# Antibody variants against a Lactobacillaceae minor capsid protein

This site on a minor capsid protein from Lactobacillaceae poses a mixed chemical problem. It consists mostly of loops beside a short stretch of helix, with charged side chains, nonpolar side chains and exposed backbone close together. A binder has to cover the nonpolar surface while finding partners for the polar groups it takes out of water.

Target sequence: MSQVDLDLNVRVADYISANVKLFDTLTLGNDYAPGMSLSYTLQPAGPATRYYDGRRRRSFAFAITAKHPNGIVCINTLSAIMDIMENATPISIKSENGSFKFISAKMTTSPEFLATVQDDDGQDAQKYGVYQGAFSVQVII

Starting antibody Fv: VH: QVQLQESGPGLVKPSETLSLTCTVSGFSISGYYWHWVRQAPGKGLEWLGVIQGSGRATYNTPFTSRLTISVDTSKNQFSLKLSSVTAADTAVYYCARISNREPSHWGQGTLVTVSS VL: EIVLTQSPDFQSVTPKEKVTITCRASQSIYKELHWYQQKPDQSPKLLIKHSKKLMSGIPSRFSGSGSGTDFTLTINSLEAEDAATYYCQQYDYVDLTFGQGTKLEIK

Backbone model:
Amino acid sequence: MSQVDLDLNVRVADYISANVKLFDTLTLGNDYAPGMSLSYTLQPAGPATRYYDGRRRRSFAFAITAKHPNGIVCINTLSAIMDIMENATPISIKSENGSFKFISAKMTTSPEFLATVQDDDGQDAQKYGVYQGAFSVQVII
Amino acid sequence: QVQLQESGPGLVKPSETLSLTCTVSGFSISGYYWHWVRQAPGKGLEWLGVIQGSGRATYNTPFTSRLTISVDTSKNQFSLKLSSVTAADTAVYYCARISNREPSHWGQGTLVTVSS
Amino acid sequence: EIVLTQSPDFQSVTPKEKVTITCRASQSIYKELHWYQQKPDQSPKLLIKHSKKLMSGIPSRFSGSGSGTDFTLTINSLEAEDAATYYCQQYDYVDLTFGQGTKLEIK
Repeated sequence: MSQVDLDLNVRVADYISANVKLFDTLTLGNDYAPGMSLSYTLQPAGPATRYYDGRRRRSFAFAITAKHPNGIVCINTLSAIMDIMENATPISIKSENGSFKFISAKMTTSPEFLATVQDDDGQDAQKYGVYQGAFSVQVII
Repeated sequence: QVQLQESGPGLVKPSETLSLTCTVSGFSISGYYWHWVRQAPGKGLEWLGVIQGSGRATYNTPFTSRLTISVDTSKNQFSLKLSSVTAADTAVYYCARISNREPSHWGQGTLVTVSS
Repeated sequence: EIVLTQSPDFQSVTPKEKVTITCRASQSIYKELHWYQQKPDQSPKLLIKHSKKLMSGIPSRFSGSGSGTDFTLTINSLEAEDAATYYCQQYDYVDLTFGQGTKLEIK
């Protein structure tokens, strides 16, 4: 059995970063950050479809969470990510270690307001709007 | 604990390429953003560029034609090459991990002198 | 594209005095302004993140304030060990910007 790690999340994050002007670094897997932030959170994969030749088609899900003082910035950033992801092709997102072949992606949940949060710095804390969009990615592995 | 260490020649001739390597220990390089910053003698801090563990690099505008930053995840290292150097490139060069969420981590710095 | 301008460039100070250093951004950066201390022959050391959040291990005599375009670092009772150069810093995407620095010396 191959010991190659699935590099899908890194390739997707890099594709987004290359094609969308982001207000902050897109960070993998963190629900809390002081200040403004963008985070990429992997969600559980669905069941795989097996082909005759042993290949599997799988659906992966991820969410992008945008935290910014201006909620319009969050919405516009998530919408731009949606546009880029829905136009992605197999040559747009390629594994660097052979762990997957990209098929397609789509936004499954439009930008949604989640919360207003603030630093725990007392009365002068900056308030941030938190928005999220969810995505589905189809790959062959 | 994350530690960064710069290495490379301390003397480079004009018009040649300055080459430095940062070795990262205590943390995997693949998940973060890794910066080069320099400081000419008696001057302030100047950001040069950043690389992600994926190999994507972004450069400060004045350096886009001369600077290359690269990463080698198998060695947990990232590197800087600055071509066509002049005396103005004499500086202490720092590598650093700088992120929104974590305290910053800096190497000790290495002086590179550009001289005949 | 975002410029950070510190004031003053240099200040000679007496121990136990209150010191104030300012940083002005060319456009609003909300509270995303950070402060560093650099002693001679040392790497920069992060003091404060997000305008006001004091980093672990930093003496309580250091404090930060401000939002938008105008930011201040304050040292309430200067100690001799605080002689250093101080830099403000911000992100614009992954791009870093540093102020030009403020050098503090002990009289």

All structures and effects on binding described here are computed, and none is measured. HC and LC mark the binder's heavy and light chains, and residues are numbered sequentially along each chain rather than by an antibody scheme.

## 1. LC Y93I + V94N

With LC Y93I + V94N, the design is a poorer predicted binder than the start. In CDR-L3, LC Y93 rests against target L22, while LC V94 has no steady contact. The model cannot place the edited binder reliably. Losing the aromatic ring is a plausible cause, but the two edits cannot be separated, and neither is kept.

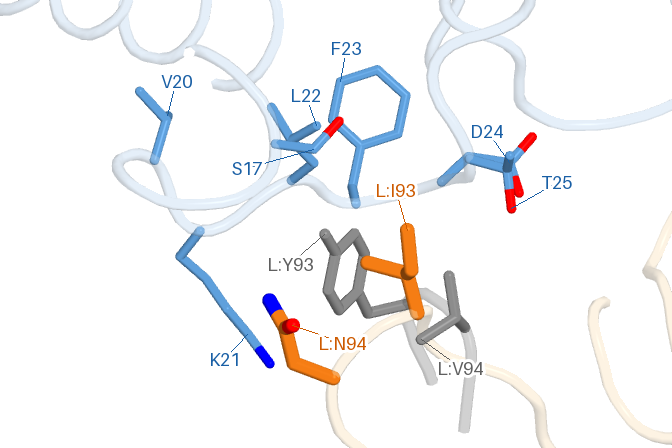
LC Y93I + V94N near target K21, L22 and F23, with old side chains in gray, new ones in orange and target residues in blue. Dashes in these pictures mark polar contacts in a single prediction; the description keeps to bonds found in a majority of the models.

## 2. HC S54A

HC S54A is predicted to improve binding over the start. The serine in CDR-H2 only grazes target D14, and alanine brushes both D14 and A18 on the target's helix. Removing a hydroxyl with no evident partner may make this spot cheaper to bury. The edit is carried forward.

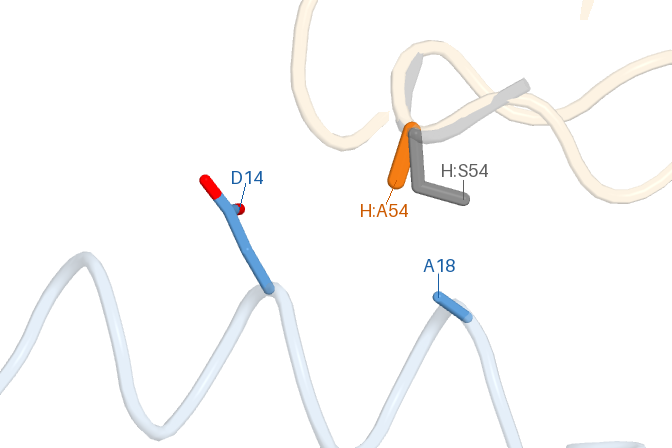
HC S54A beside target D14 and A18, with the old binder laid onto the new pose.

## 3. HC G31V

HC G31V makes the design far less likely to bind, by the model, than the best design so far. This CDR-H1 glycine lies just within reach of target T25, and with valine no dependable arrangement emerges. A branched side chain may crowd the loop or disfavor a backbone shape open to glycine. Glycine stays.

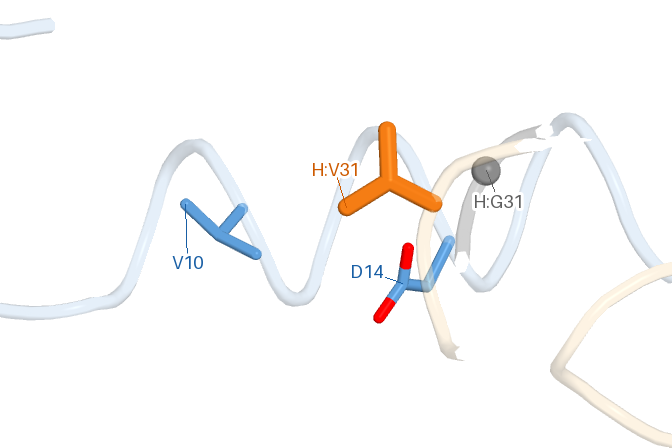
HC G31V with target V10 and D14.

## 4. HC R56G

HC R56G leaves predicted binding about the same. The CDR-H2 arginine leans on target A18, whereas glycine makes no lasting contact. Elsewhere, LC H50 gains a hydrogen bond to the backbone of target P34, and LC K53 settles against that proline. Either the arginine contributes little or these gains offset its loss. The edit is not kept.

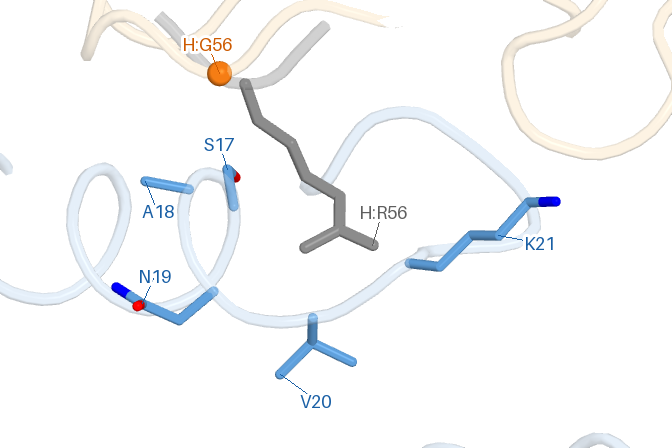
HC R56G beside target S17 through K21.

## 5. LC K31H

LC K31H is predicted to destabilize the complex. The CDR-L1 lysine forms salt bridges with target D119 and D121, hydrogen-bonds to the backbone of D124, and lies against D124 and Q126. The histidine design has no trustworthy placement. Shorter and mostly neutral, histidine probably serves this acidic stretch less well, and lysine remains.

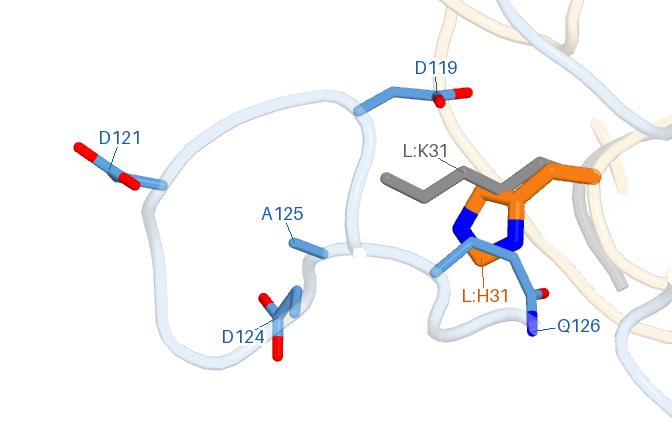
LC K31H with target D119, D121, D124 and Q126.

## 6. HC Y33W

With HC Y33W, the design is about as likely to bind, by the model, as the best design so far. Tyrosine in CDR-H1 touches target T25, while tryptophan spreads across L22, F23, D24 and T25. LC Y93 also reaches target V73, but LC K31 loses its salt bridge to target D119. The wider coverage brings no net predicted gain, and the edit is dropped.

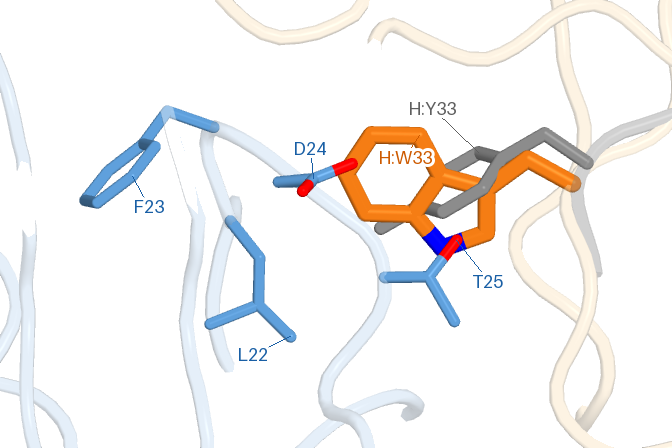
HC Y33W beside target L22, F23, D24 and T25.

## 7. LC E32Y

LC E32Y is predicted to impair binding severely. The CDR-L1 glutamate sits against target M36, and with tyrosine the model finds no convincing fit. The space by the methionine may be too tight for a rigid aromatic ring. The best design so far still carries only HC S54A.

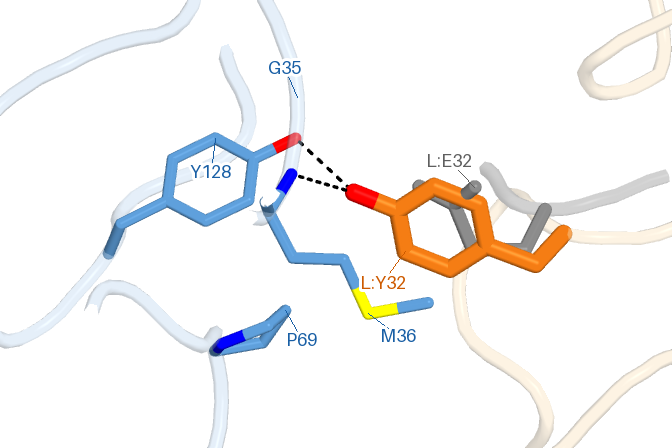
LC E32Y with target G35, M36, P69 and Y128.

## 8. HC R56Y + LC E32L

HC R56Y + LC E32L gives a better predicted binder. Where arginine meets only target A18, HC Y56 lies along A18, N19, V20 and K21. LC L32 keeps the contact with target M36, now pairing that nonpolar side chain with another.

HC G31 gains a backbone hydrogen bond to target T25, and HC Y33 bonds to the backbone of target L22 and D24. In exchange, HC R101 leaves target S37, and the salt bridges from LC K31 to target D119 and LC K52 to target D121 disappear. Both the ring's broad contact and the removal of charge beside methionine could help, though neither is isolated. Both edits are carried forward.

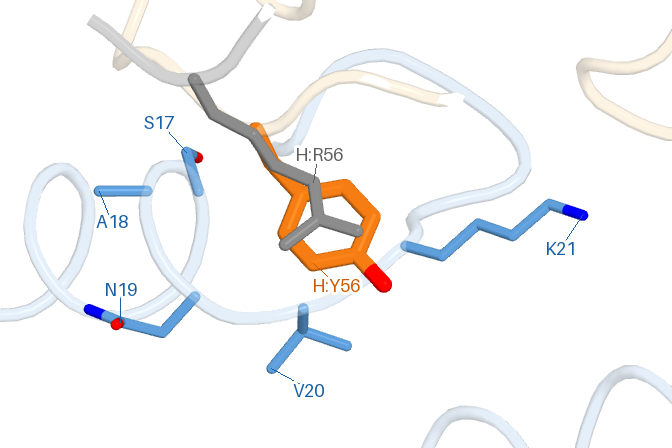
HC R56Y beside target S17 through K21.

## 9. HC R101N + LC Y30V

HC R101N + LC Y30V is predicted to destabilize the complex greatly. HC R101, in CDR-H3, forms salt bridges with target D24 and D31, touches A33 and hydrogen-bonds to the M36 backbone. Asparagine hydrogen-bonds to target D24 and that backbone but has no charge to offer the acids.

In CDR-L1, LC Y30 covers target P69 and N70, whereas valine meets Q126 instead. HC N100 also loses its hydrogen bonds to target D24 and M36. Lost charge pairing and lost ring contact may both matter, and neither edit is kept.

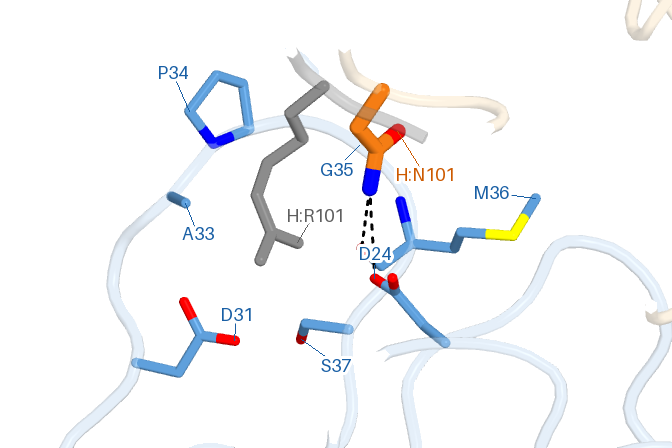
HC R101N with target D24, D31, A33 and M36.

## 10. HC G31L + R101M

The design with HC G31L + R101M is a far poorer predicted binder, and its position on the target is uncertain. Methionine retains much of arginine's length but cannot form salt bridges with target D24 and D31. Leucine adds bulk where the glycine backbone bonds to target T25. Either could account for the loss, and both are set aside.

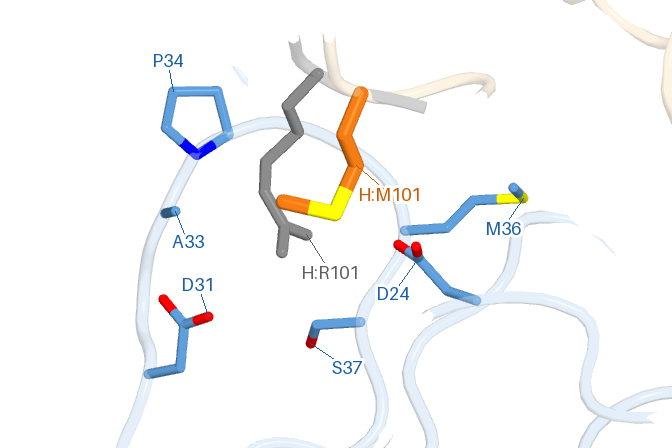
HC R101M with target D24, D31, A33 and M36.

## 11. HC R101Y + LC Y30G

HC R101Y + LC Y30G leaves the design much less likely to bind, by the model. The pair removes both the positive charge facing target D24 and D31 and the ring covering target P69 and N70. No reliable complex results, so new contacts cannot be read and the effect cannot be assigned to one edit. Design 8 remains the best design so far.

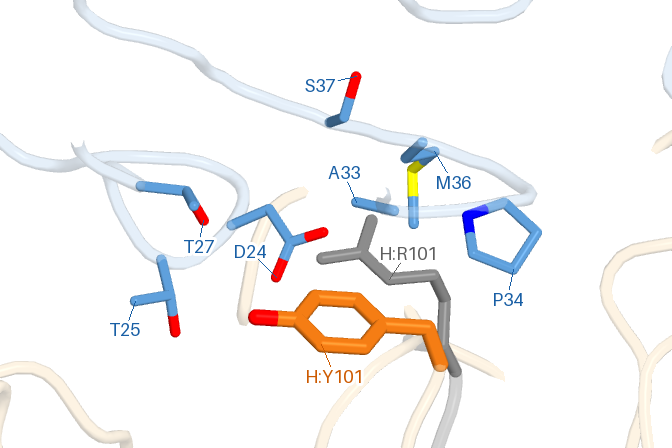
HC R101Y with target D24, T27, A33 and M36.

## 12. HC Y56W

HC Y56W is predicted to impair binding. Tryptophan keeps contact with target A18, N19 and K21 but loses V20. The hydrogen bonds from HC G31 to target T25 and from HC Y33 to the backbone of target L22 and D24 also go, although LC Y30 gains one to target N70. The larger ring may shift how the heavy chain sits on this loop. Tyrosine stays.

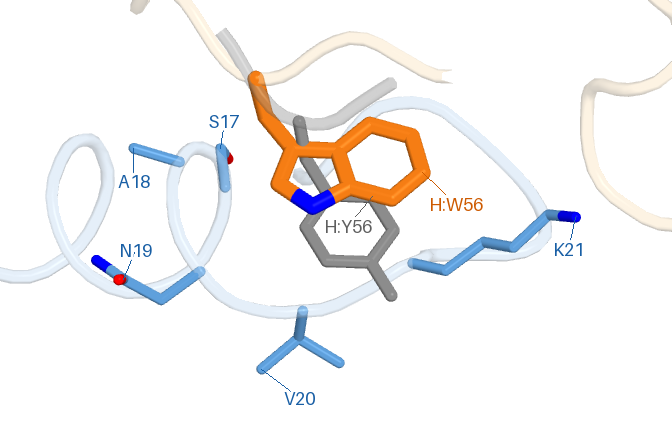
HC Y56W beside target S17 through K21.

## 13. HC Y33E

HC Y33E is predicted to stabilize the complex. Tyrosine bonds to the backbone of target L22 and D24 and rests on D24 and T25, while glutamate touches and hydrogen-bonds to T25 alone. HC Q52 gains contact with target L22. HC G31 loses its bond to target T25, LC Y93 its bond to the target K21 backbone, and LC V94 its packing against that lysine.

A carboxylate suits a threonine hydroxyl, and removing the ring may make room for HC Q52. Given the losses, however, the contacts explain the result only partly. The edit is carried forward.

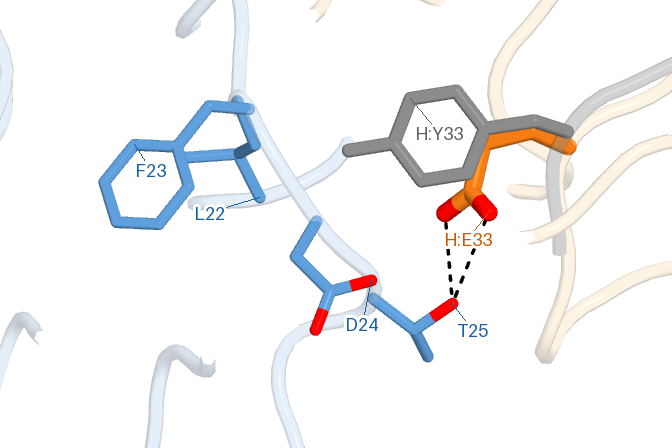
HC Y33E beside target L22, F23, D24 and T25.

## 14. HC Y56R + R101K

HC Y56R + R101K yields a far poorer predicted binder than the best design so far. HC K101 retains the salt bridges to target D24 and D31, and HC R56 touches target S17, A18, V20 and K21, giving up N19. LC D95 gains a salt bridge to target K21.

HC Q52, however, loses its hydrogen bonds to the backbone of target S17 and V20 and its packing against L22. That disruption, or lysine's more limited hydrogen bonding, may explain the drop. The edits are not separated here, and neither is kept.

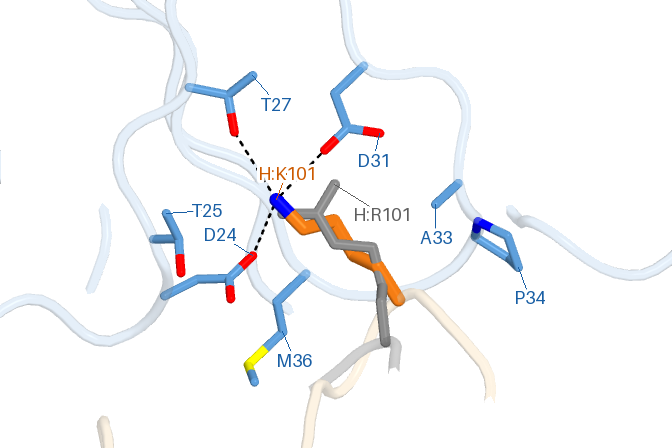
HC R101K with target D24, D31 and A33.

## 15. HC Q52N

HC Q52N makes little difference to predicted binding. The CDR-H2 glutamine bonds to the backbone of target S17, V20 and L22, while the shorter asparagine reaches only S17. New contacts may compensate: HC E33 bonds to the target T25 backbone, LC Y91 meets target M36, and LC D95 pairs with target K21. Glutamine is retained.

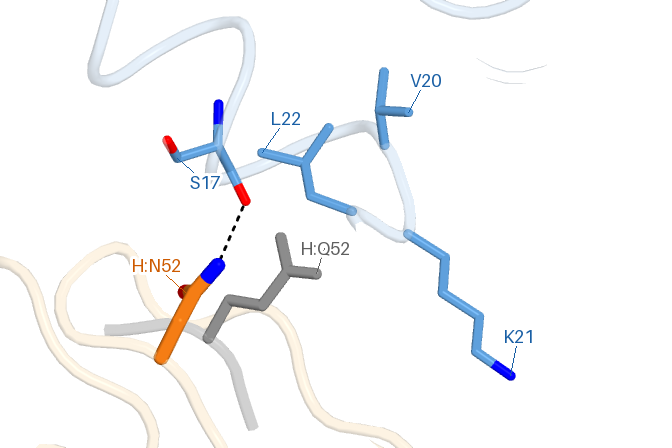
HC Q52N with target S17, V20, K21 and L22.

## The best design overall

Design 13 carries HC Y33E + S54A + R56Y and LC E32L. It is a far better predicted binder than the start, and its interface is modelled with confidence.

Final sequence: VH: QVQLQESGPGLVKPSETLSLTCTVSGFSISGYEWHWVRQAPGKGLEWLGVIQGAGYATYNTPFTSRLTISVDTSKNQFSLKLSSVTAADTAVYYCARISNREPSHWGQGTLVTVSS VL: EIVLTQSPDFQSVTPKEKVTITCRASQSIYKLLHWYQQKPDQSPKLLIKHSKKLMSGIPSRFSGSGSGTDFTLTINSLEAEDAATYYCQQYDYVDLTFGQGTKLEIK

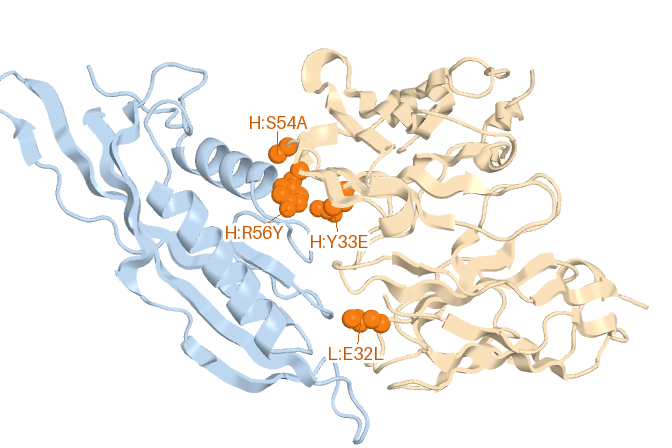
The whole final complex, with the target in pale blue, the binder in pale orange and side chains that differ from the start as orange spheres.

## What this target wants from a binder

Along target S17 through T25, the predictions favor a small nonpolar alanine at HC 54, tyrosine at HC 56 and glutamate at HC 33 to bond with the threonine. HC 52 meets the exposed backbone, and either amide serves there.

They also favor positive charge toward the acidic loops: arginine at HC 101 for target D24 and D31, and lysine at LC 31 near target D124. Every design replacing HC R101 is a far poorer predicted binder, though each carries a second edit. HC N100 holds the target M36 backbone, LC Y30 and L32 cover target P69, and LC Y93 lies against target K21 and F23. Support for these last three side chains likewise comes from paired edits.

The predictions argue against bulk at HC 31, histidine at LC 31, tyrosine at LC 32 and tryptophan at HC 56. They favor side chains that fit alongside their neighbors, since a larger ring or a wider spread of contacts does not by itself improve modelled binding.